Reading a minibinder interface, mutation by mutation

The starting design is a 93-residue helical minibinder set against UPF0102 protein DCE41_20520 from Cytophagales, or possibly one domain of it.

Target: MGDQQKTGNQGEVLAQTFLERKGYTLEAKNYRYGKGEIDLVMRAADGWLVFVEVKARKNDFYGNPEQFVSRNQIRQIQKAAEGYLENNGWTPKIRFDIVAILLTNPPQLEHLEDAF

Starting design: MLKLTEDQVKLLVQALGNLMRFAYLRQQEEGEDEPDGYINHAREYARRNFGPRLKAIGLTDEELENLPKDPDEFMELVKSKAEAYIERQRREQ

Predicted structure:
């Protein structure tokens, strides 16, 4: 498992823990549907279904375009959300959130609710 | 006045870059019903949730009211202010 994979796994654990402390419950982790992929599927305390993308970076990355989402990644997120709704029940109460993490000591997190 | 550490500025840039890029790309894939709907939502989100931090790194009230719709222009503005802010902090140490 490479360093980039370990950073992603670290970020997903941190994001899940953070969201659970806010009253969210986990419904799926690393959900895949076809080529679609989403890091976390959570249920917010108010009942909204939340598709979460986690963007974790080490402190040595600053404003670098590679840390931002690609067009292919957006298509993957959208496809995973469609699959989840098909397989787990359709609802109009969905949200797309971003959790941005800088892996400092301690880690710093920004939760972007309904960000896209 | 609000003072940010270098790490807080880096997280701000990262968060805003993802915000605008996700909104822009989603607008292109799903936004046919409302022109610029996702982009304008993200710009309002940035004003509402990051306004004080954006002013702290040097955005004017006018720049904050007129945040660029193009994500590359948006990020050039933010990165420029962030770099200047960090340089000033380093010189004052």
């Amino acid at each position: 498992m490479g360093d980039q994979q370990k950073t992603g796994n670290q970020g997903e654990v941190l994001a899940q823990t953070f969201l659970e402390r806010k009253g969210y419950t986990l419904e799926a982790k690393n959900y895949r549907y076809g080529k679609g992929e989403i890091d976390l599927v959570m249920r917010a305390a108010d009942g909204w279904l939340v598709f979460v993308e986690v963007k974790a970076r080490k402190n040595d990355f600053y404003g670098n375009p590679e840390q931002f989402v690609s067009r292919n990644q957006i298509r993957q997120i959208q496809k995973a959300a469609e699959g989840y709704l098909e397989n787990n029940g359709w609802t109009p109460k969905i949200r797309f959130d971003i959790v941005a993490i800088l892996l400092t000591n301690p880690p710093q997190l920004e939760h972007l609710e309904d960000a896209f | 006045m609000l003072k940010l550490t270098e790490d807080q500025v880096k997280l701000l840039v990262q968060a805003l870059g993802n915000l605008m890029r996700f909104a822009y790309l989603r607008q292109q894939e799903e936004g046919e019903d409302e022109p610029d709907g996702y982009i304008n939502h993200a710009r309002e989100y940035a004003r509402r949730n990051f306004g004080p931090r954006l002013k702290a790194i040097g955005l004017t009230d006018e720049e904050l009211e007129n945040l660029p719709k193009d994500p590359d222009e948006f990020m050039e503005l933010v990165k420029s202010k962030a770099e200047a802010y960090i340089e000033r902090q380093r010189r004052e140490q």

Binder helix 1 makes most of the contact. Its L11, Q14 and N18 lie across the target's strands, F22 sits among target V69, I74, I98 and F116, and E29 pairs with target R71 and R75. Helix 2 meets the target from E110 to D114, while helix 4 touches the target loop at Y62 and G63.

All structures here are predictions, and every effect on binding is computed from them rather than measured. Mutations are always in the binder, and each variant is built on and compared with the baseline, the best design so far.

1. G17S/F50T/R53K alters a glycine that grazes target F68, a phenylalanine resting on target E110 and L112, and an arginine salt-bridged to that E110. The variant is a much poorer predicted binder. No reliable pose emerges, so new contacts cannot be read. Shrinking the ring may uncover L112, but any of the mutations could be responsible.

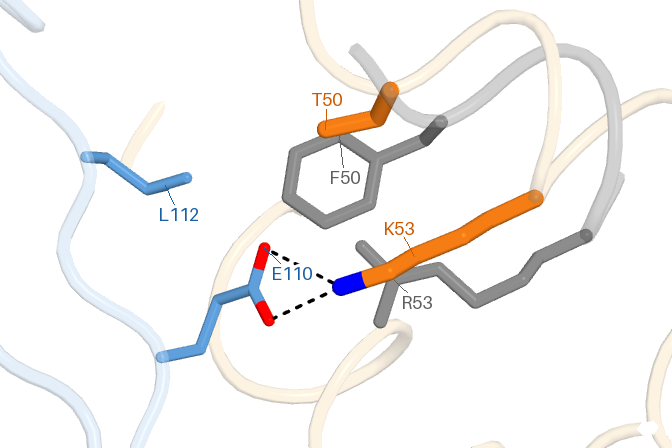
F50T and R53K beside target E110 and L112, with old side chains gray, new ones orange and target residues blue. Each close-up shows one of several predicted models, with close polar atoms joined by dashes; the description keeps to bonds found in a majority of the models.

2. In V13F/G17L/E29H, the original valine lies against target Y62, the glycine skims target F68, and the glutamate pairs with target R71 and R75. The combination is predicted to impair binding. L17 gains packing on F68, but F13 only brushes target F61, and H29 touches R71 without the salt bridges. Losing a negative charge beside these arginines plausibly outweighs the added packing.

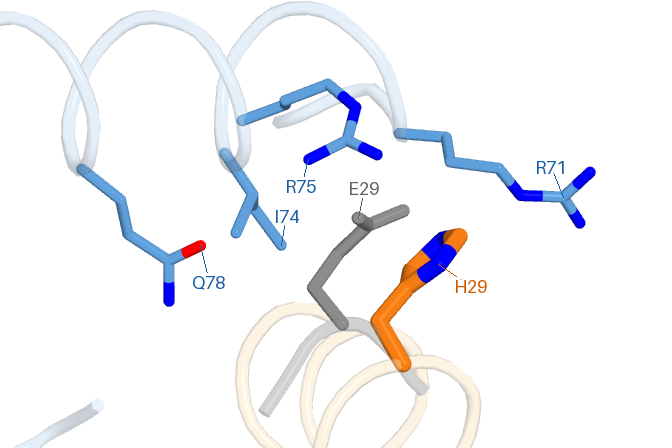
E29H near target R71, I74, R75 and Q78.

3. V13E/E29G/E30R replaces the same valine and glutamate, along with E30, which hydrogen-bonds to target Q78. This is computed to be strongly unfavorable, and the binder finds no dependable placement. Removing acids and adding an arginine near target R71 and R75 may turn attraction into repulsion, and glycine may also loosen the helix.

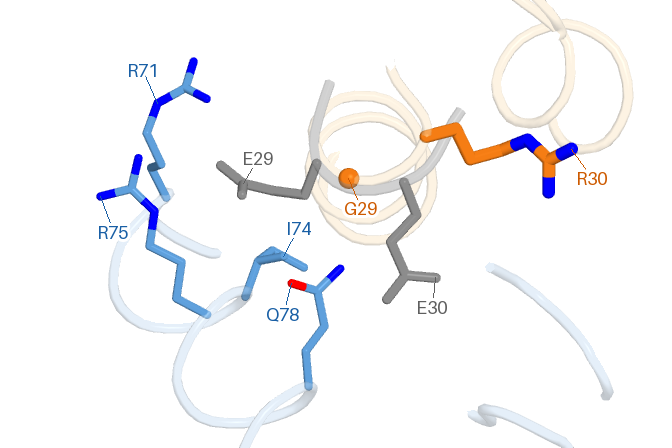
E29G and E30R near target R71, R75 and Q78, with the variant superimposed on the earlier design's pose.

4. Q28F puts a ring in place of a helix 1 glutamine that scarcely reaches target R71. The mutation is predicted to be deleterious. F28 finds no consistent partner, and binder L25 loses its packing on target V69. The added bulk seems to disturb a neighbor while burying nothing itself.

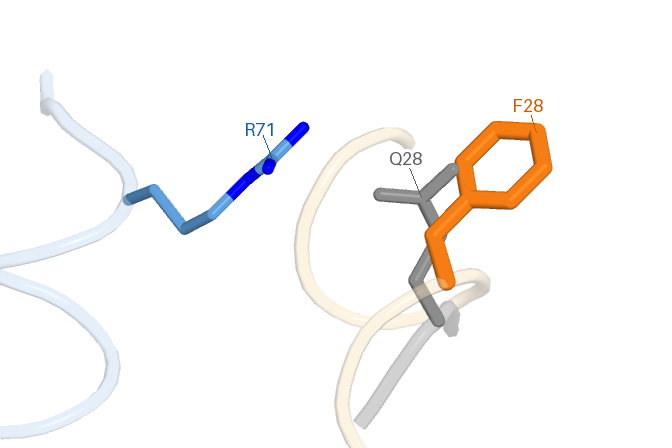
Q28F beside target R71.

5. E83P changes a helix 4 glutamate in faint contact with target Y62. Its predicted effect is neutral, and the baseline stays. P83 packs against Y62, while binder K10 and I86 pick up target F61. Proline's tendency to distort helices may offset these gains.

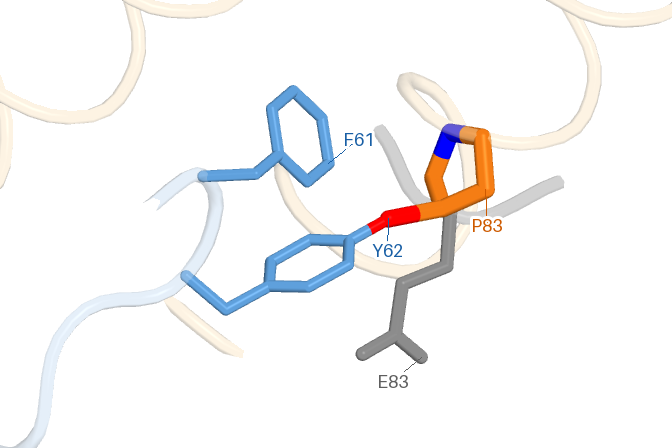
E83P with target F61 and Y62.

6. Q14L replaces a helix 1 glutamine that hydrogen-bonds to the backbone of target K55 and I101 and packs on target R57 and A100. The variant is a better predicted binder and becomes the baseline. L14 keeps the packing and gives up the hydrogen bonds. A buried amide must shed water, a cost its bonds may not repay, so leucine probably suits this sheltered spot better.

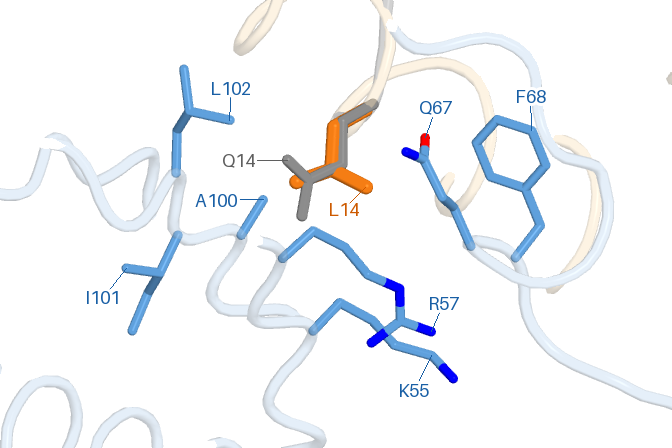
Q14L among target K55, R57, A100 and I101.

7. D7R reverses a charge near the start of helix 1, where the aspartate hydrogen-bonds to target N59 and lies against target L102 and T104. Predicted binding is impaired. R7 keeps T104 and reaches the backbone of target N105, but leaves N59 and L102. The short acid apparently fits here better than a long, flexible base.

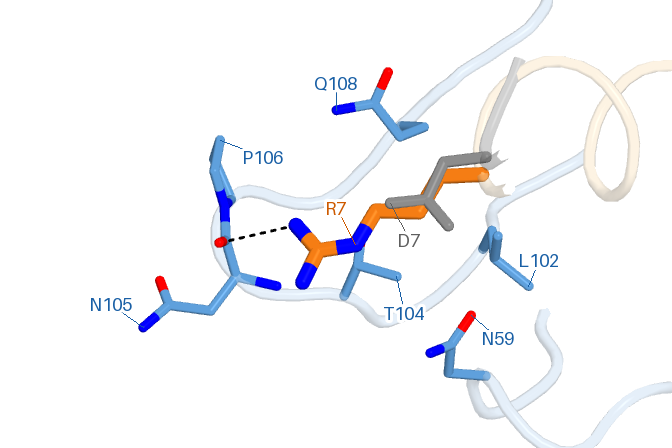
D7R with target N59, L102, T104 and N105.

8. L11Y enlarges a leucine nestled between target A100 to L102 and Q108 to E110. The prediction is strongly unfavorable, with no trustworthy pose. The leucine is closely surrounded by these strands, so a rigid ring with a hydroxyl probably cannot fit without pushing helix 1 away.

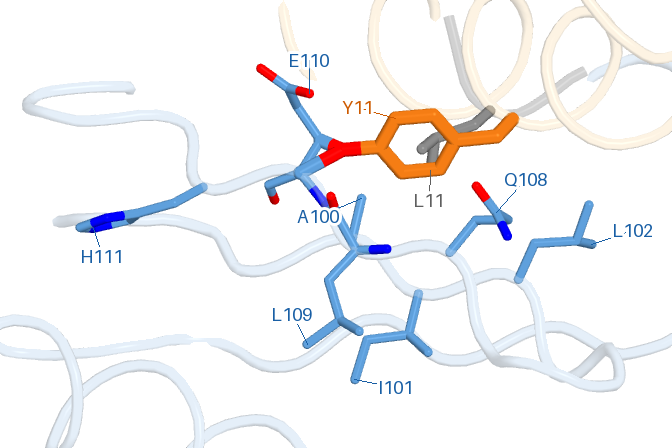
L11Y between target A100 to L102 and Q108 to H111.

9. K79T shortens a helix 4 lysine that rests on target Y62. The result is a poorer predicted binder. T79 still touches Y62, so the contacts do not explain the loss, though threonine's branched side chain is generally less suited to a helix.

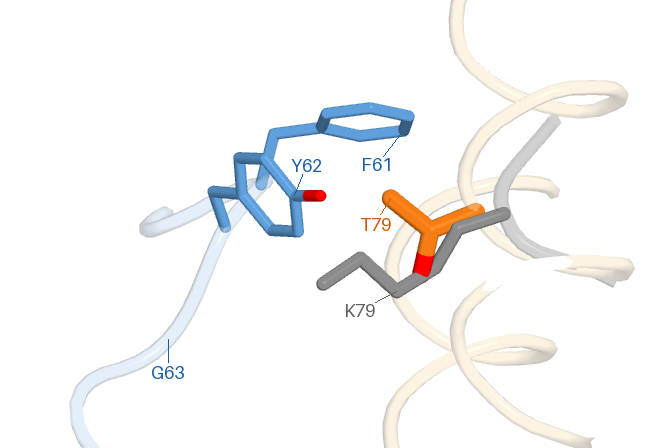
K79T beside target F61, Y62 and G63.

10. F22P/A42I/A82L replaces the ring lodged among target E53, V69, I74, I77, I98 and F116, an alanine with no regular target contact, and another that grazes target Y62. Together they are predicted to be highly deleterious. P22 retains only V69, I42 brushes target D114, and L82 holds nothing. Binder L11 and A15 also lose contacts. Proline is the likeliest cause, since it empties a largely hydrophobic pocket and can kink the main binding helix.

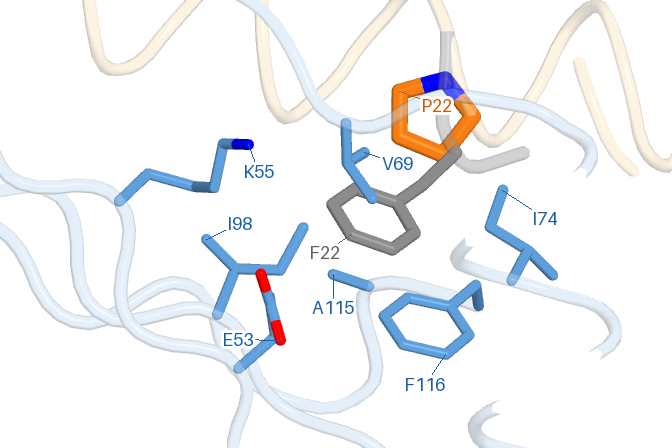
F22P among target E53, V69, I74, I98 and F116.

11. L14Q/A42G/F50W changes the leucine on target R57 and A100, the noncontacting alanine in helix 2, and the ring on target E110 and L112. This is computed to be very unfavorable, and no convincing complex forms. Since the starting design docks with Q14, that reversion alone is an unlikely explanation. A more flexible helix 2 or an oversized tryptophan probably contributes.

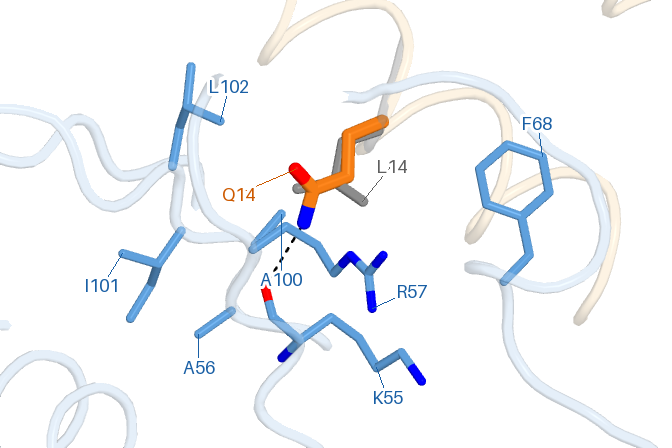
L14Q near target K55, R57, A100 and I101.

12. In H41Y/R53Q/E83K, the histidine hydrogen-bonds to the backbone of target D114, the arginine pairs with target E110, and the glutamate now rests on target F61 and Y62. The variant is predicted to impair binding severely. Y41 keeps the backbone bond and adds one to the D114 side chain, but Q53 loses contact and K83 keeps only Y62. The missing salt bridge is a reasonable suspect, though it is not tested alone.

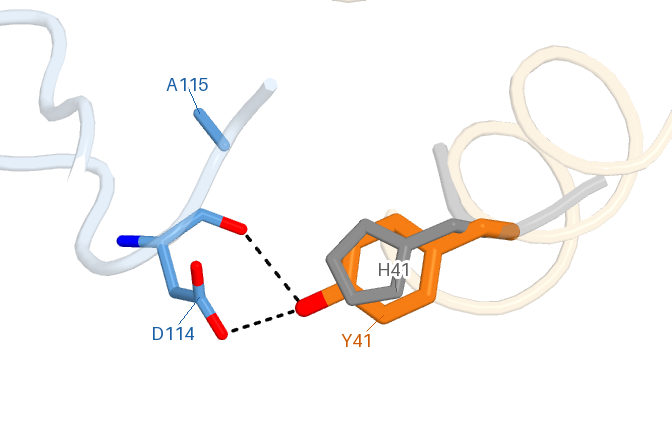
H41Y with target D114 and A115.

13. N18L replaces a helix 1 asparagine that packs on target K55 and F68 and hydrogen-bonds to the backbone of target V69. The mutation is predicted to be beneficial and joins Q14L in the baseline. L18 keeps K55 and F68 and adds target P65 and A100, while binder R21 takes up a bond to the V69 backbone. One helical turn from L14, this leucine likely extends the same nonpolar patch.

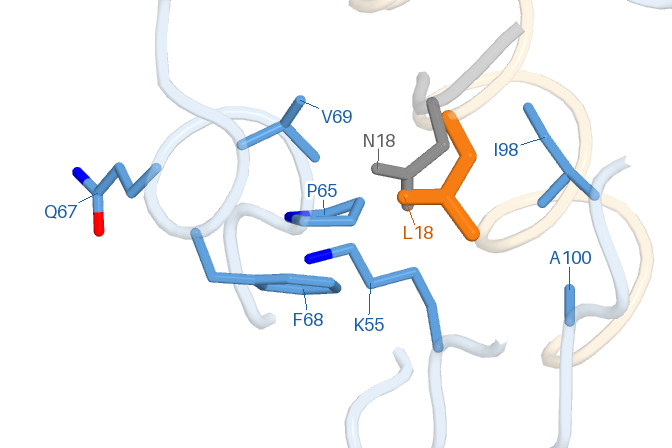
N18L among target K55, P65, F68, V69 and A100.

14. K10Q/F50P/K79R involves a lysine that hydrogen-bonds to target N59 and touches target F61, the ring on target E110 and L112, and a lysine now bonded to target N64. The set is computed to be unfavorable. Q10 and R79 make only glancing contacts, and P50 leaves the target. Each site loosens, so the cost may be shared.

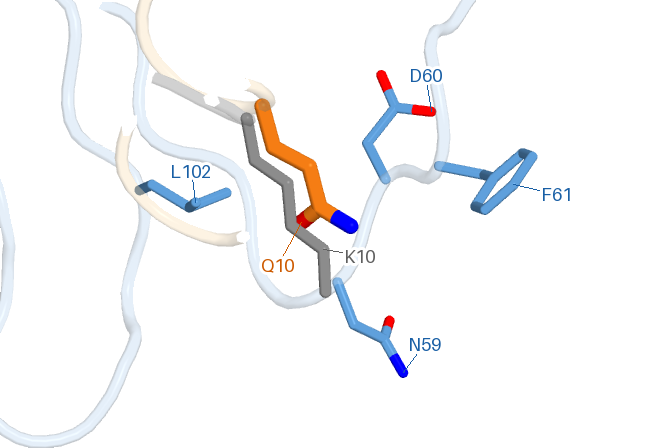
K10Q near target N59, D60, F61 and L102.

15. E30F replaces the glutamate hydrogen-bonded to target Q78. Predicted binding is essentially unchanged, and the mutation is not kept. F30 packs on target I74 and Q78, apparently trading a polar contact for a nonpolar one of similar worth.

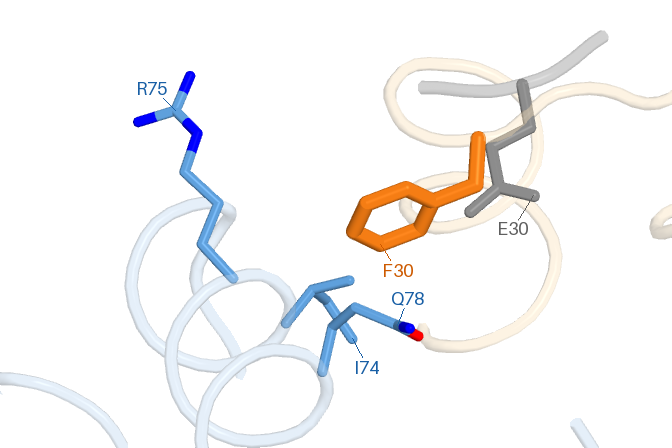
E30F beside target I74, R75 and Q78.

16. R21H/L25A/N49K alters an arginine lying on target E66 and V69 and bonded to the latter's backbone, a leucine touching target V69 to R71 and I74, and a helix 2 asparagine with no lasting contact. The variant is predicted to improve binding, and all three mutations enter the baseline. H21 packs on target P65 and F68, while A25 keeps only R71. K49 pairs with target E110, rests on target L112 and hydrogen-bonds to the backbone of target H111. The lysine offers an appealing explanation, but the smaller side chains may also let helix 1 settle, and the effects cannot be separated.

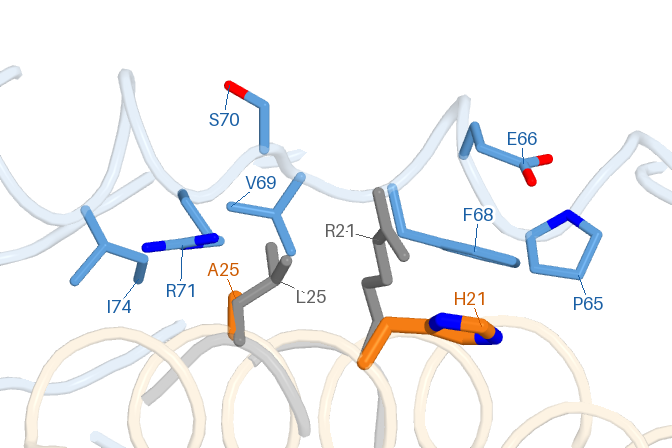
L25A and R21H near target P65, F68, V69 and R71.

17. K10R exchanges a lysine, now resting on target L102, for another base. This is predicted to be neutral and is not carried forward. R10 only skims L102 and target F61, suggesting that this edge position accepts either long, positive side chain.

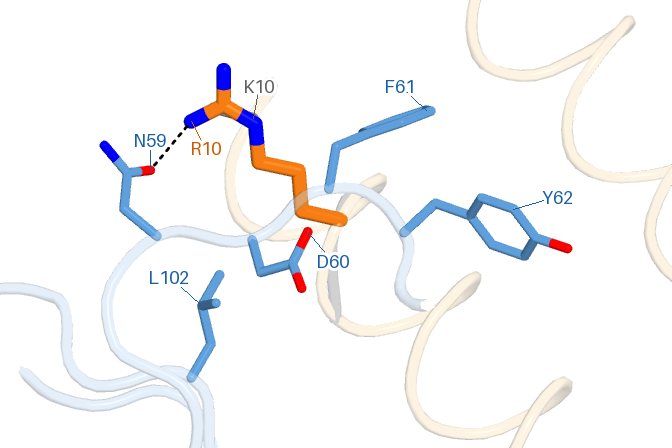
K10R near target F61 and L102.

18. L18T/H21R/E44D changes the leucine on target K55, F68, I98 and A100, the histidine on target P65 and F68, and a glutamate that stays clear of the target. The variant is a poorer predicted binder. T18 keeps only K55 and I98, R21 moves to target V69, and D44 remains uninvolved. Binder E29 also loses its salt bridge to target R71. Both helix 1 replacements abandon F68, which may account for the decline.

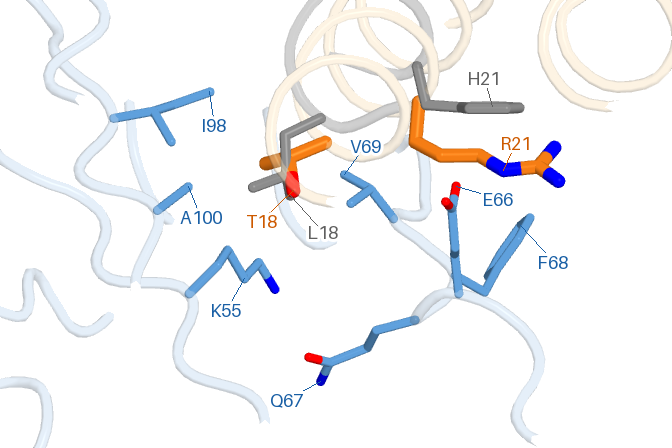
L18T and H21R with target K55, F68, V69, I98 and A100.

19. K10F/R53L/D72S replaces the lysine on target L102, the arginine paired with target E110, and a helix 4 aspartate touching target P65. The predicted effect is strongly deleterious. F10 packs on L102 and target F61, but L53 and S72 disengage. The lost charge pair is again a plausible cause, entangled with the other mutations.

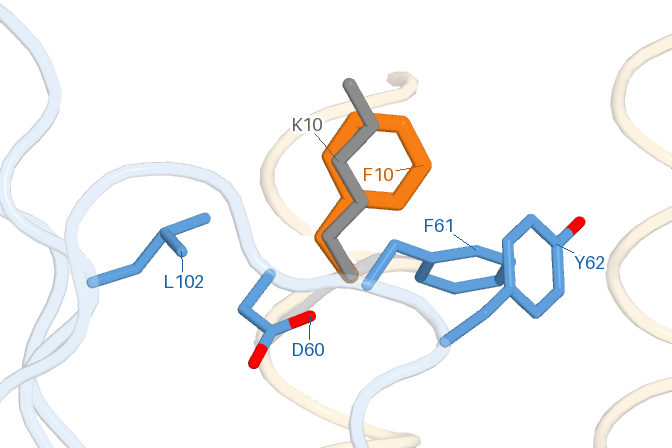
K10F beside target F61 and L102.

The best design is variant 16, which carries Q14L/N18L/R21H/L25A/N49K. It is a much better predicted binder than the starting design, and its interface is modelled with confidence.

Final design: MLKLTEDQVKLLVLALGLLMHFAYARQQEEGEDEPDGYINHAREYARRKFGPRLKAIGLTDEELENLPKDPDEFMELVKSKAEAYIERQRREQ

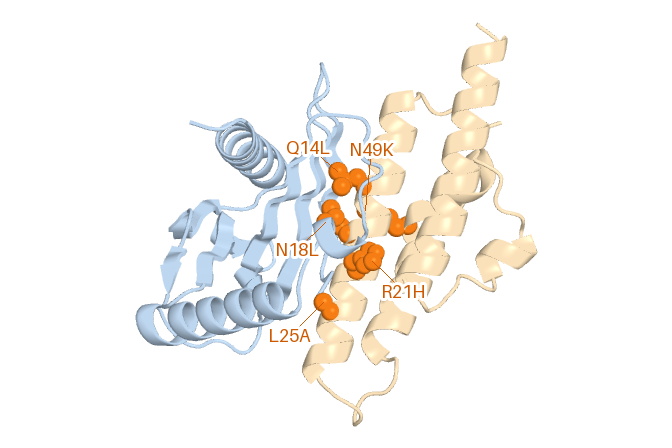
The final complex, with the target pale blue, the binder pale orange and side chains that differ from the start as orange spheres.

The predictions favor a nonpolar stripe along binder helix 1. Leucine at 14 and 18, covering the surface around target A100 and F68, has the clearest support, because each was introduced alone. Position 11 favors leucine over tyrosine, and F22 fills the pocket lined by target V69, I74, I98 and F116. H21 and A25 suit the neighboring surface, although their benefit is seen only together with K49.

Around this core, the predictions favor complementary charges: binder E29 facing target R71 and R75, and binder K49 and R53 facing target E110, with F50 covering target L112. Every variant that changes E29, F50 or R53 is a poorer predicted binder, but each carries other mutations, and even the set that keeps the charge with R53K fares badly. At the margins, the models prefer D7 and K79 to the alternatives tried and tolerate K10R, E30F and E83P. They argue against crowding position 11, placing a ring at 28, putting proline in the middle of helix 1, and giving up the flanking salt bridges.